Reading a Minibinder Interface on an Aeribacillus DUF2521 Protein

Our target is a DUF2521 domain-containing protein from Aeribacillus, possibly just one domain of it. The site is largely helical, with hydrophobic side chains among charged ones. The binder is a helical miniprotein of 81 residues. All structures and outcomes here are model predictions, and none has been tested by experiment.

Target sequence: MNVITDFNERRQEKKLLTERKMLKDLPIRKLKNMIDEWFNPFFQKRFHKTAMEEECVHSAIESFLLGAAYSRFGYYGESMEQANTRCIQEEQELINNLFDNILYLARESNDDFVMESIYLTCQHFIHYWWEEGFLAGKKRYKLKL

Starting binder: SLAEAALRLAQGIVAFLIRLQSEPDPQKLQNELQRLREAAQPFSAEQRRRIAEFIRSLIQQLRQGPREVTEEDVVRAIARE

A model of the two together, with the target as the first chain:
């Protein structure tokens, strides 16, 4: 085993440890309840629920990680709102991606009112999990974990 | 991309834990466990054992009652071939 191979193995292990710590901070029961409460009303058929749930989980984790990545600015004195402006485009991309996926899964309705309701729901959902990630990351940074 | 594999694994773990709490069909839970095994494939055998131990601890933290997928099933699916 050479030095380069050992360095890559250590980097992989550190990334896995970071992901494991993130999963401990993620309130899984709250995430499930929020998905059920906020998104189930848009779907008439049960078989779409599994795919919708997967999209919401995937995007919540990405948003949580994005918030955690910017939490150091909060530790050093920025408000949550100030830190959020630094990644507003990245957050908007998450919102748009979730919206596109949910709209596709709920495509049986083309009502403009339903489309706007889905978008606002995605916007609030992504931002909520961004804030959760920011707060969790700020706590870990303060404790140097 | 190692970072992509780690993200897919984290997403798979959370999805599995959610299904474990709400899915009554044991065959569907076994299918979800197989998908989790596939997400773990890019990792070494040692890493997969640590991943399986971690998932087991998360299942215990959720204060699970009897389930069709057990902690032993997770170890078998993820850590062993």
């Amino acid at each position: 085993m050479n030095v380069i191979t050992d360095f890559n193995e250590r980097r992989q292990e550190k990334k896995l440890l970071t992901e494991r710590k993130m999963l401990k901070d993620l309130p899984i029961r709250k995430l499930k309840n929020m998905i059920d409460e906020w998104f189930n009303p848009f779907f008439q058929k049960r078989f779409h629920k599994t795919a919708m749930e997967e999209e919401c989980v995937h995007s919540a984790i990405e948003s949580f990680l994005l918030g955690a990545a910017y939490s150091r600015f909060g530790y050093y004195g920025e408000s949550m709102e100030q830190a959020n402006t630094r990644c507003i485009q990245e957050e908007q991309e998450l919102i748009n991606n979730l919206f596109d996926n949910i709209l596709y899964l709920a495509r049986e309705s083309n009502d403009d009112f339903v489309m706007e309701s889905i978008y606002l729901t995605c916007q609030h959902f992504i931002h909520y999990w961004w804030e959760e990630g920011f707060l969790a990351g700020k706590k870990r940074y303060k404790l140097k974990l | 991309s190692l970072a992509e594999a780690a993200l897919r694994l984290a997403q798979g773990i959370v999805a599995f834990l959610i299904r474990l709490q709400s899915e009554p069909d044991p065959q569907k839970l076994q299918n979800e466990l197989q998908r989790l095994r596939e997400a773990a494939q890019p990792f070494s055998a040692e890493q997969r054992r640590r991943i399986a131990e971690f998932i087991r601890s998360l299942i215990q933290q959720l204060r699970q009652g009897p389930r069709e997928v057990t902690e032993e099933d997770v170890v078998r699916a993820i850590a062993r071939e």

At the outset, the binder's first helix lies against target Leu23, Leu26, Val57 and Ile61, while its third runs from target Gln12 to Arg29. Each step makes substitutions in the current lead, initially this starting design. Residues belong to the binder unless marked as the target's.

Should a variant with lysine in place of Leu2, arginine in place of Ala10, glutamate in place of Ala45 and glycine in place of Gln47 be considered a gain in binding?

Prediction: No, it loses binding, and its placement on the target is uncertain. Originally, Leu2 touches target Gln12, Gln47 hydrogen-bonds to it, and Ala10 grazes target Leu23 and Ile61. Charge near that hydrophobic surface could hurt, as could glycine in a helix, but we cannot separate the causes.

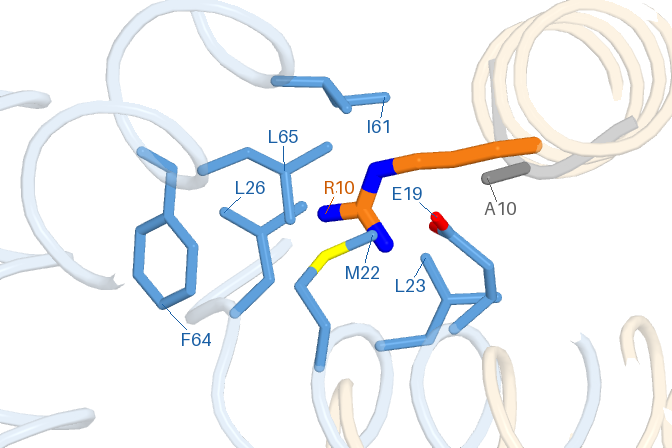
Arginine in place of Ala10, overlaid on the earlier pose near target Leu23 and Ile61, with old side chains gray, new ones orange and target residues blue. These views use one predicted model apiece and draw its polar contacts as dashes; some don't hold up in repeat predictions, and the text doesn't count them.

Would leucine in place of Gln11, glycine in place of Phe43 and lysine in place of Arg50 be a gain or a loss?

Prediction: A loss, with no reliable pose. In the lead, Gln11 hydrogen-bonds to the backbone of target His58, Phe43 rests on target Gln12 and Leu16, and Arg50 forms a salt bridge with target Glu13. Lysine keeps the charge, but leucine cannot make that hydrogen bond and glycine has no side chain to pack.

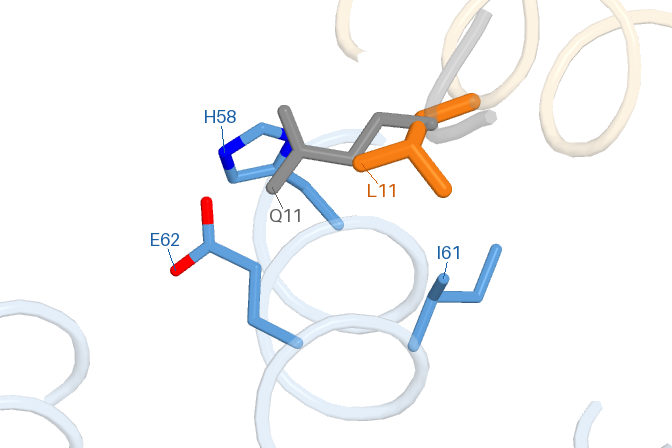
Leucine in place of Gln11, beside target His58, Ile61 and Glu62.

With aspartate in place of Leu2, leucine in place of Gln11, glycine in place of Phe43 and phenylalanine in place of Asp73, does the variant bind more tightly than the current lead?

Prediction: No, less tightly, and again the pose is unsettled. Asp73 has no lasting target contact to lose. The substitutions shared with the previous step are plausible suspects, though neither is tested alone.

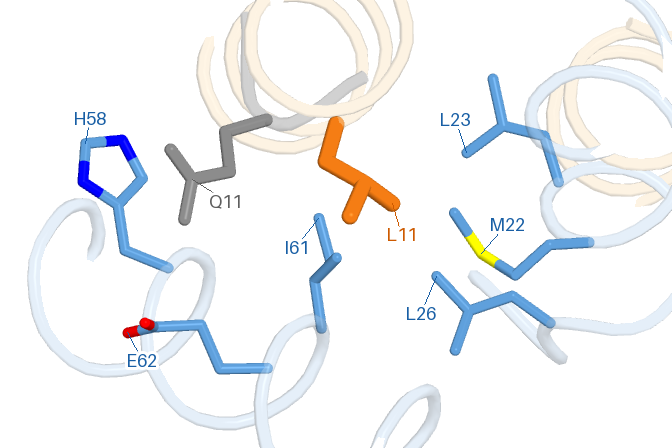
Leucine in place of Gln11, overlaid on the earlier pose near target His58 and Ile61.

Is this binder improved by alanine in place of Ile59?

Prediction: It appears so, by a large margin, and this becomes the current lead. Neither side chain keeps contact with the target. Elsewhere, Ala3, Ala6 and Ala15 now meet target Lys15, Leu16 and Val57, respectively, while Ile13 and Gln47 give up some packing. Perhaps the smaller residue lets the helices settle differently, an indirect effect.

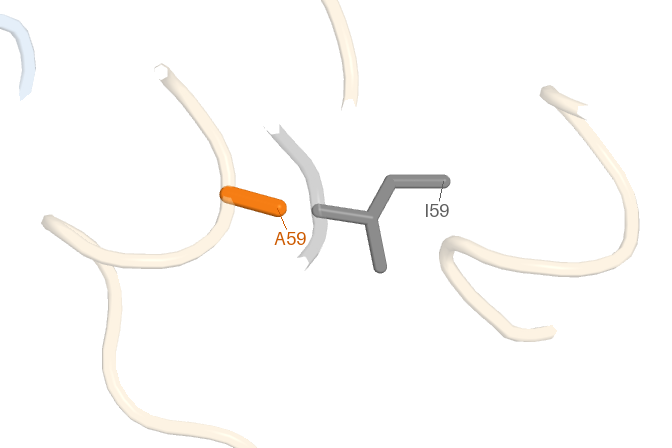
Alanine in place of Ile59, with no target residue close enough to draw.

What's the likely effect of phenylalanine in place of Leu2?

Prediction: Likely a loss in binding. Leucine only brushes target Gln12, whereas the aromatic ring packs against it. More contact need not mean a better design, and the contacts do not explain this decline.

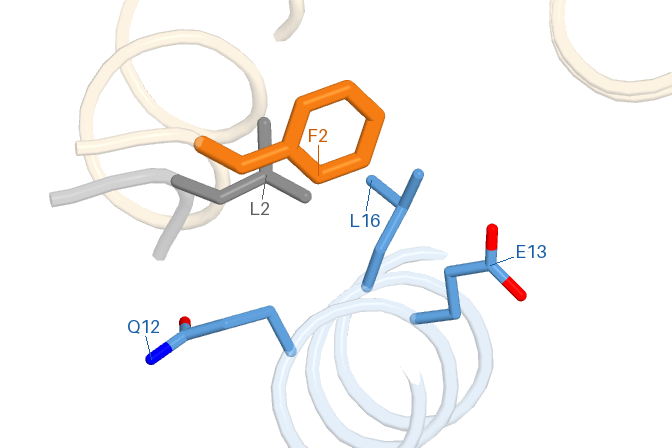
Phenylalanine in place of Leu2, near target Gln12, Glu13 and Leu16.

Should leucine in place of Gln11, tryptophan in place of Phe43, glutamate in place of Ser57 and isoleucine in place of Gln61 count as a gain in binding?

Prediction: No, it loses binding heavily and has no dependable pose. Phe43 and Ser57 contact the target only lightly, but Gln61 hydrogen-bonds to the backbone of target Leu26 and Ile28. Hydrophobic side chains can replace neither those bonds nor that of Gln11, which may account for the loss.

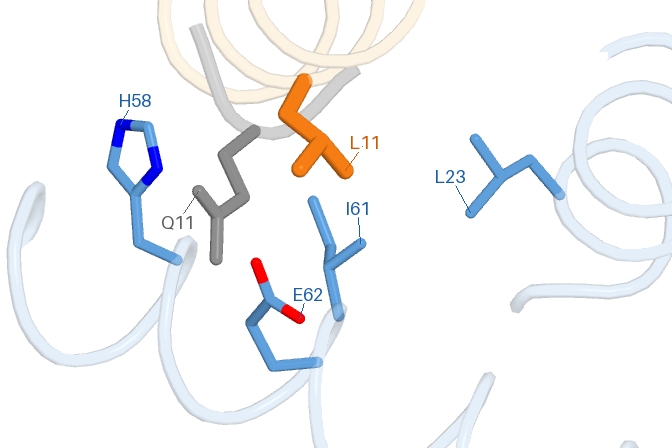
Leucine in place of Gln11, with target Leu23, His58, Ile61 and Glu62.

Would arginine in place of Ser22, lysine in place of Glu53, arginine in place of Ser57 and histidine in place of Gln61 be a gain or a loss?

Prediction: A large loss, with the binder's position in doubt. Ser22 lies by target Arg46 and Ser57 by target Lys24, so both arginines could face like charges. Histidine may also fail to match the hydrogen-bonding geometry of Gln61.

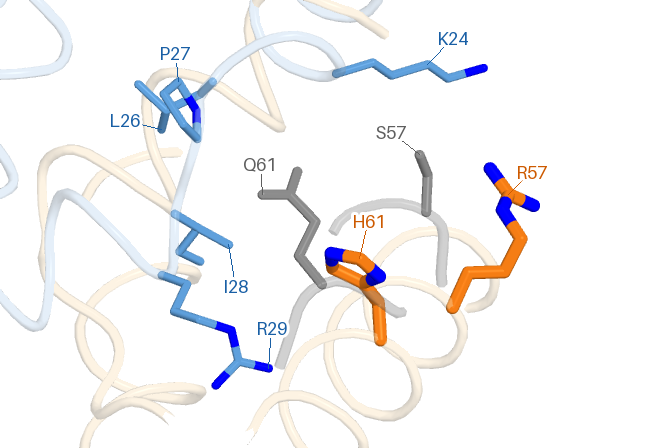
Histidine in place of Gln61 and arginine in place of Ser57, overlaid on the earlier pose near target Lys24, Leu26, Ile28 and Arg29.

Does the variant with glutamate in place of Ala15 bind more tightly than the current lead?

Prediction: No, far less tightly, and no convincing pose emerges. Ala15 sits against target Val57, near target Glu54. A carboxylate would probably be stranded between a hydrophobic side chain and another negative charge.

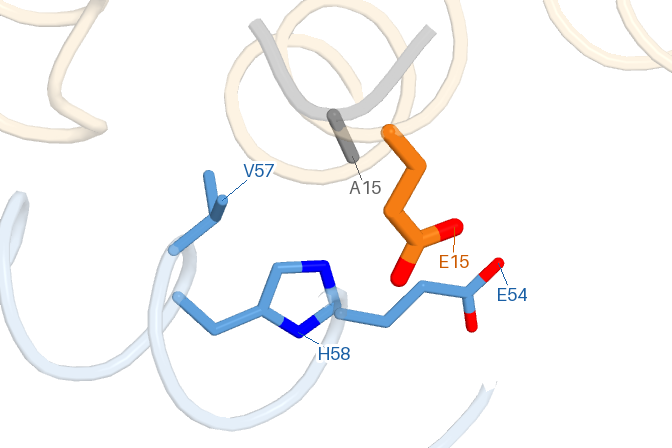
Glutamate in place of Ala15, overlaid on the earlier pose beside target Glu54, Val57 and His58.

Is this binder improved by isoleucine in place of Ala3, tyrosine in place of Ala10, isoleucine in place of Ala15 and valine in place of Thr70?

Prediction: It appears so, and all four carry forward. Ile3 trades target Lys15 for Gln12, Glu13 and Leu16. Tyr10 lies against target Leu16 and Arg20, and Ile15 spreads from target Val57 onto Glu54 and His58. Val70 stays off the interface. Larger side chains seem to fill available space, though none earns individual credit, and the gain comes despite Gln11 losing its hydrogen bond.

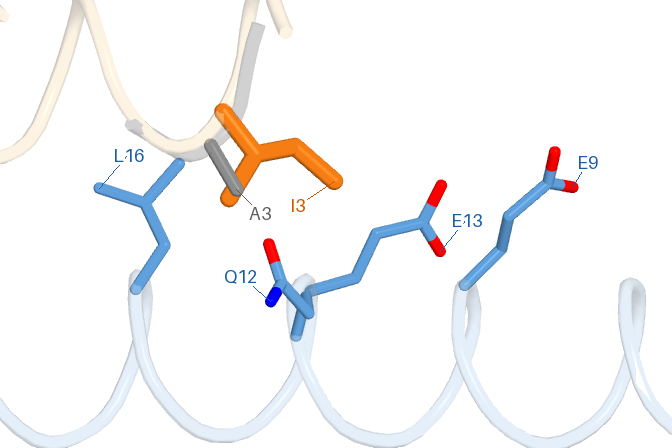
Isoleucine in place of Ala3 near target Gln12, Glu13 and Leu16, with the old binder overlaid on the new pose.

What's the likely effect of asparagine in place of Arg19?

Prediction: Likely a large loss in binding. Arginine forms a salt bridge with target Glu53 and hydrogen-bonds to the backbone of target Thr50. Short, neutral asparagine manages only a hydrogen bond to target Glu54, and Glu32 now sits close to that same negative residue. This acidic patch seems to need reach and positive charge.

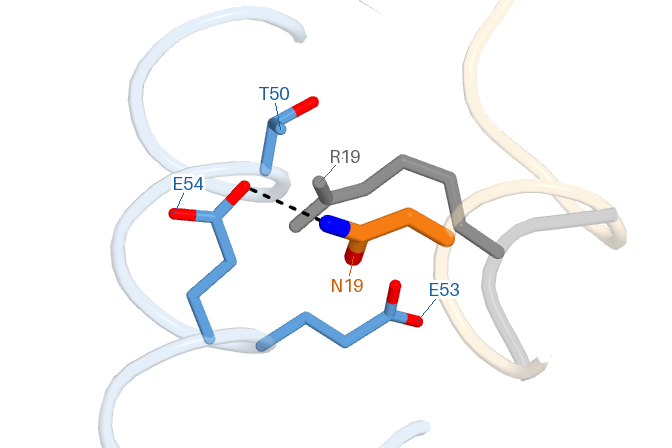
Asparagine in place of Arg19, near target Thr50, Glu53 and Glu54.

Should leucine in place of Tyr10, glutamine in place of Arg19 and glutamate in place of Gln61 be considered a gain in binding?

Prediction: No, it loses much binding, and the pose shifts. Leu10 turns from target Leu16 and Arg20 to Leu23 and Ile61. Gln19 merely skims the former partners of arginine. Glu61 loses the bonds to target Leu26 and Ile28, plausibly because a carboxylate cannot donate hydrogen bonds as an amide can.

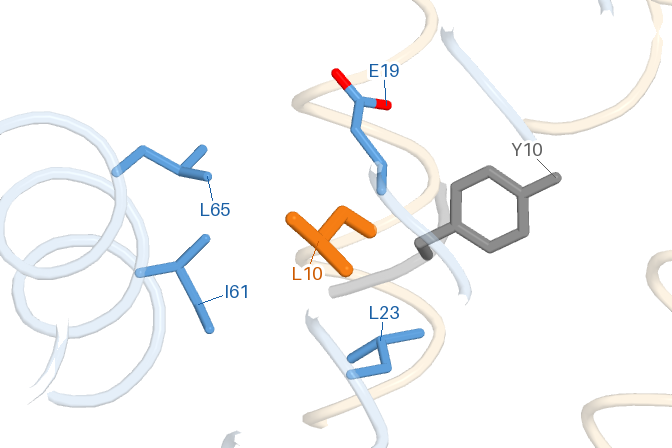
Leucine in place of Tyr10 near target Leu23 and Ile61, with the old binder overlaid on the new pose.

Would arginine in place of Tyr10, alanine in place of Ile15 and glutamate in place of Gln21 be a gain or a loss?

Prediction: A large loss, without a trustworthy pose. Arginine brings positive charge to where tyrosine meets target Arg20, and alanine offers less surface to target Val57. Glutamate might suit target Lys32, which Gln21 touches, but any benefit is hidden.

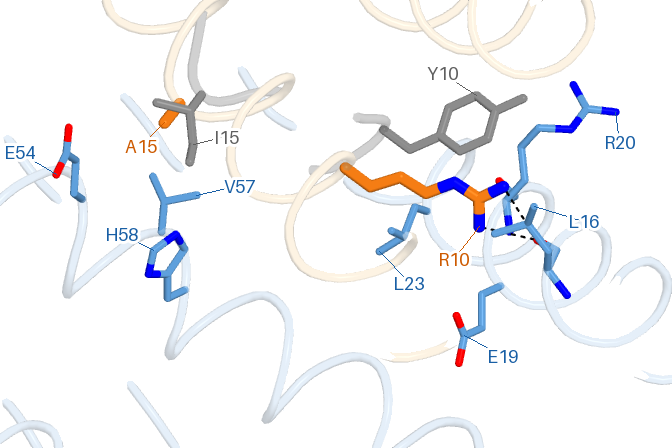
Arginine in place of Tyr10 and alanine in place of Ile15, with target Leu16, Arg20, Glu54 and Val57.

Does the variant with serine in place of Ala39 bind more tightly than the current lead?

Prediction: Yes, more tightly, so it takes over as the lead. Position 39 has no steady target contact either way. Along the first helix, Tyr10 gains target Leu23 and Leu2 gains target Leu16, which Ala6 and Leu7 release. These exchanges do not clearly explain the improvement.

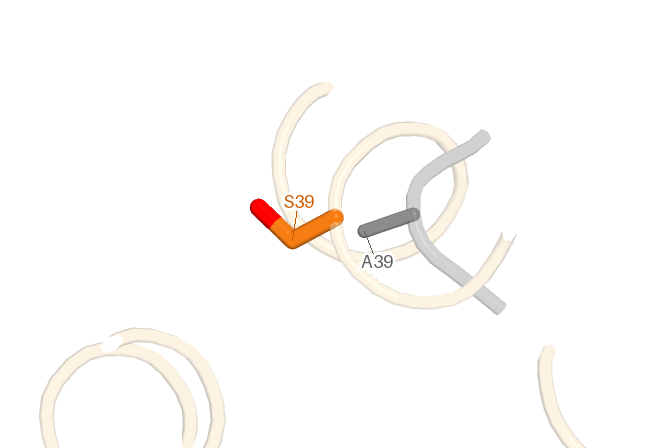
Serine in place of Ala39, with no target residue within drawing range.

Is this binder improved by tyrosine in place of Leu2, aspartate in place of Ile3, glutamine in place of Leu58 and tryptophan in place of Gln61?

Prediction: It appears not; binding worsens sharply. Tyr2 leaves target Leu16, and Asp3 retains only that residue of isoleucine's partners. Gln58, replacing a leucine nestled against target Lys24 and Ile28, adds hydrogen bonds to the backbone of target Leu23, Lys24 and Leu26. Trp61 rests on target Arg29 but forfeits the bonds of Gln61. The new bonds apparently cannot repay the losses.

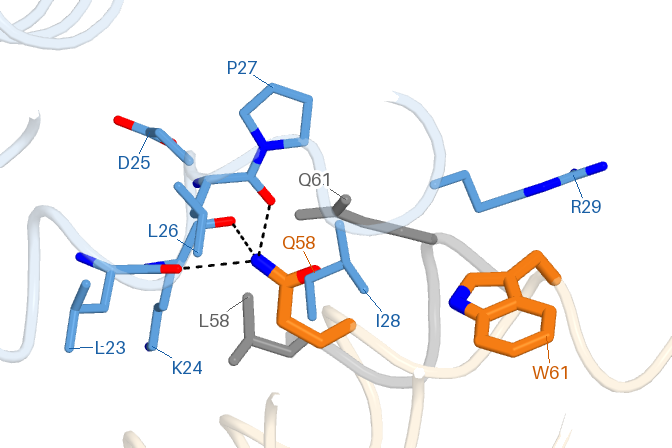
Glutamine in place of Leu58 and tryptophan in place of Gln61, along target Leu23 to Arg29.

What's the likely effect of glutamate in place of Gln34?

Prediction: Likely no real change, and the lead stays. Neither residue engages the target, which may be why the charge is tolerated. Gln61 loses its backbone hydrogen bond to target Arg29 at no evident cost.

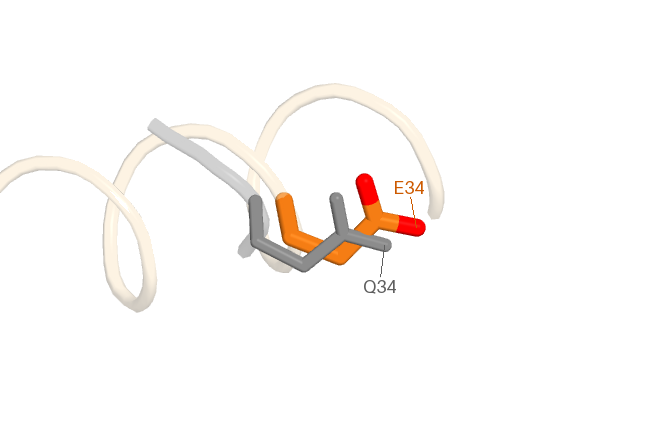
Glutamate in place of Gln34, with no target residue near enough to show.

Should arginine in place of Leu2 be considered a gain-of-binding variant?

Prediction: No, it loses binding. Leucine lies against target Leu16, while arginine finds no lasting partner. Ala6 and Leu7 move onto target Leu16, but Tyr10 loses target Leu23 and Gln11 loses the hydrogen bond it had recovered. Since phenylalanine also falls short here, charge may not be the whole story.

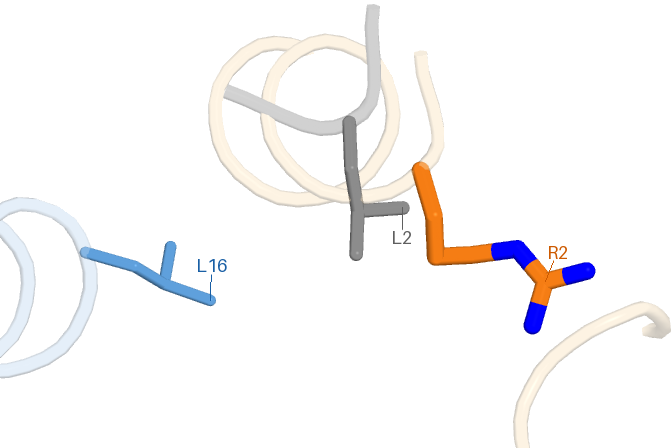
Arginine in place of Leu2, near target Leu16.

Would alanine in place of Ile3, glutamate in place of Gln41 and leucine in place of Ala79 be a gain or a loss?

Prediction: A gain, and all three are kept. Ala3 gives up isoleucine's packing against target Gln12, Lys15 and Leu16, only grazing the last, and positions 41 and 79 stay off the interface. Binder Glu53 gains a salt bridge with target Lys24, which may help, though we cannot assign it to one substitution.

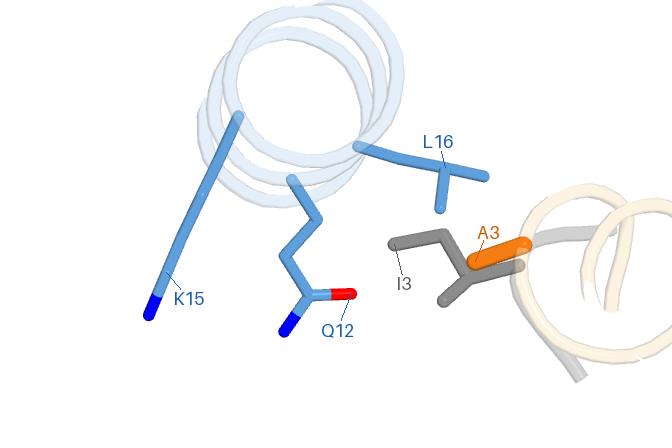
Alanine in place of Ile3, near target Gln12, Lys15 and Leu16.

This design is the best overall, predicted to bind far better than the start, with a confidently modelled interface. It differs from the start by Tyr10, Ile15, Ser39, Glu41, Ala59, Val70 and Leu79.

Final binder: SLAEAALRLYQGIVIFLIRLQSEPDPQKLQNELQRLRESAEPFSAEQRRRIAEFIRSLAQQLRQGPREVVEEDVVRAILRE

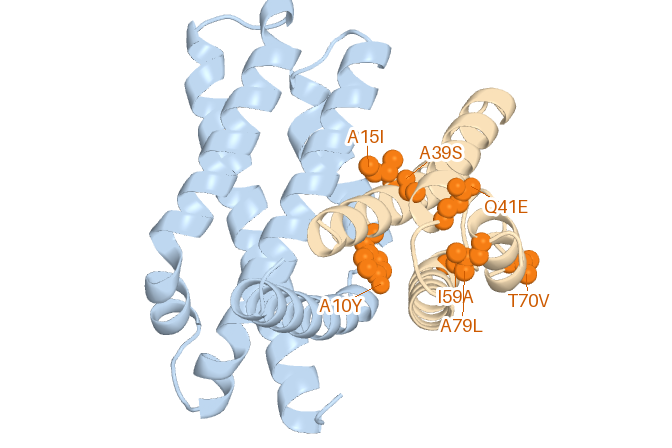
The whole final complex, with the target pale blue, the binder pale orange and side chains that differ from the start as orange spheres.

So what does this target want? The predictions favor a hydrophobic center: Tyr10 against target Arg20 and Leu23, Val14 against target Leu26, Val57 and Ile61, and Ile15 against target Glu54 and Val57. Leu17, Phe54, Leu58 and Leu62 cover the stretch from target Leu23 to Arg29, though most of these are never varied.

Around that center, they favor matched polar groups. Long, positive Arg19 reaches target Glu53 and Glu54, while binder Glu23 and Glu53 pair with target Arg46 and Lys24, respectively. Gln11 and Gln61 offer amides to the target backbone; every variant replacing either fares worse, though always alongside other substitutions. Away from the interface, Ala59 and Ser39 each help, and position 3 needs no bulk.

The predictions argue against glutamate at position 15, a shorter neutral residue at 19, and phenylalanine or arginine at 2. More tentatively, they advise against positive charge at 10, 22 and 57, beside the target's own arginines and lysine.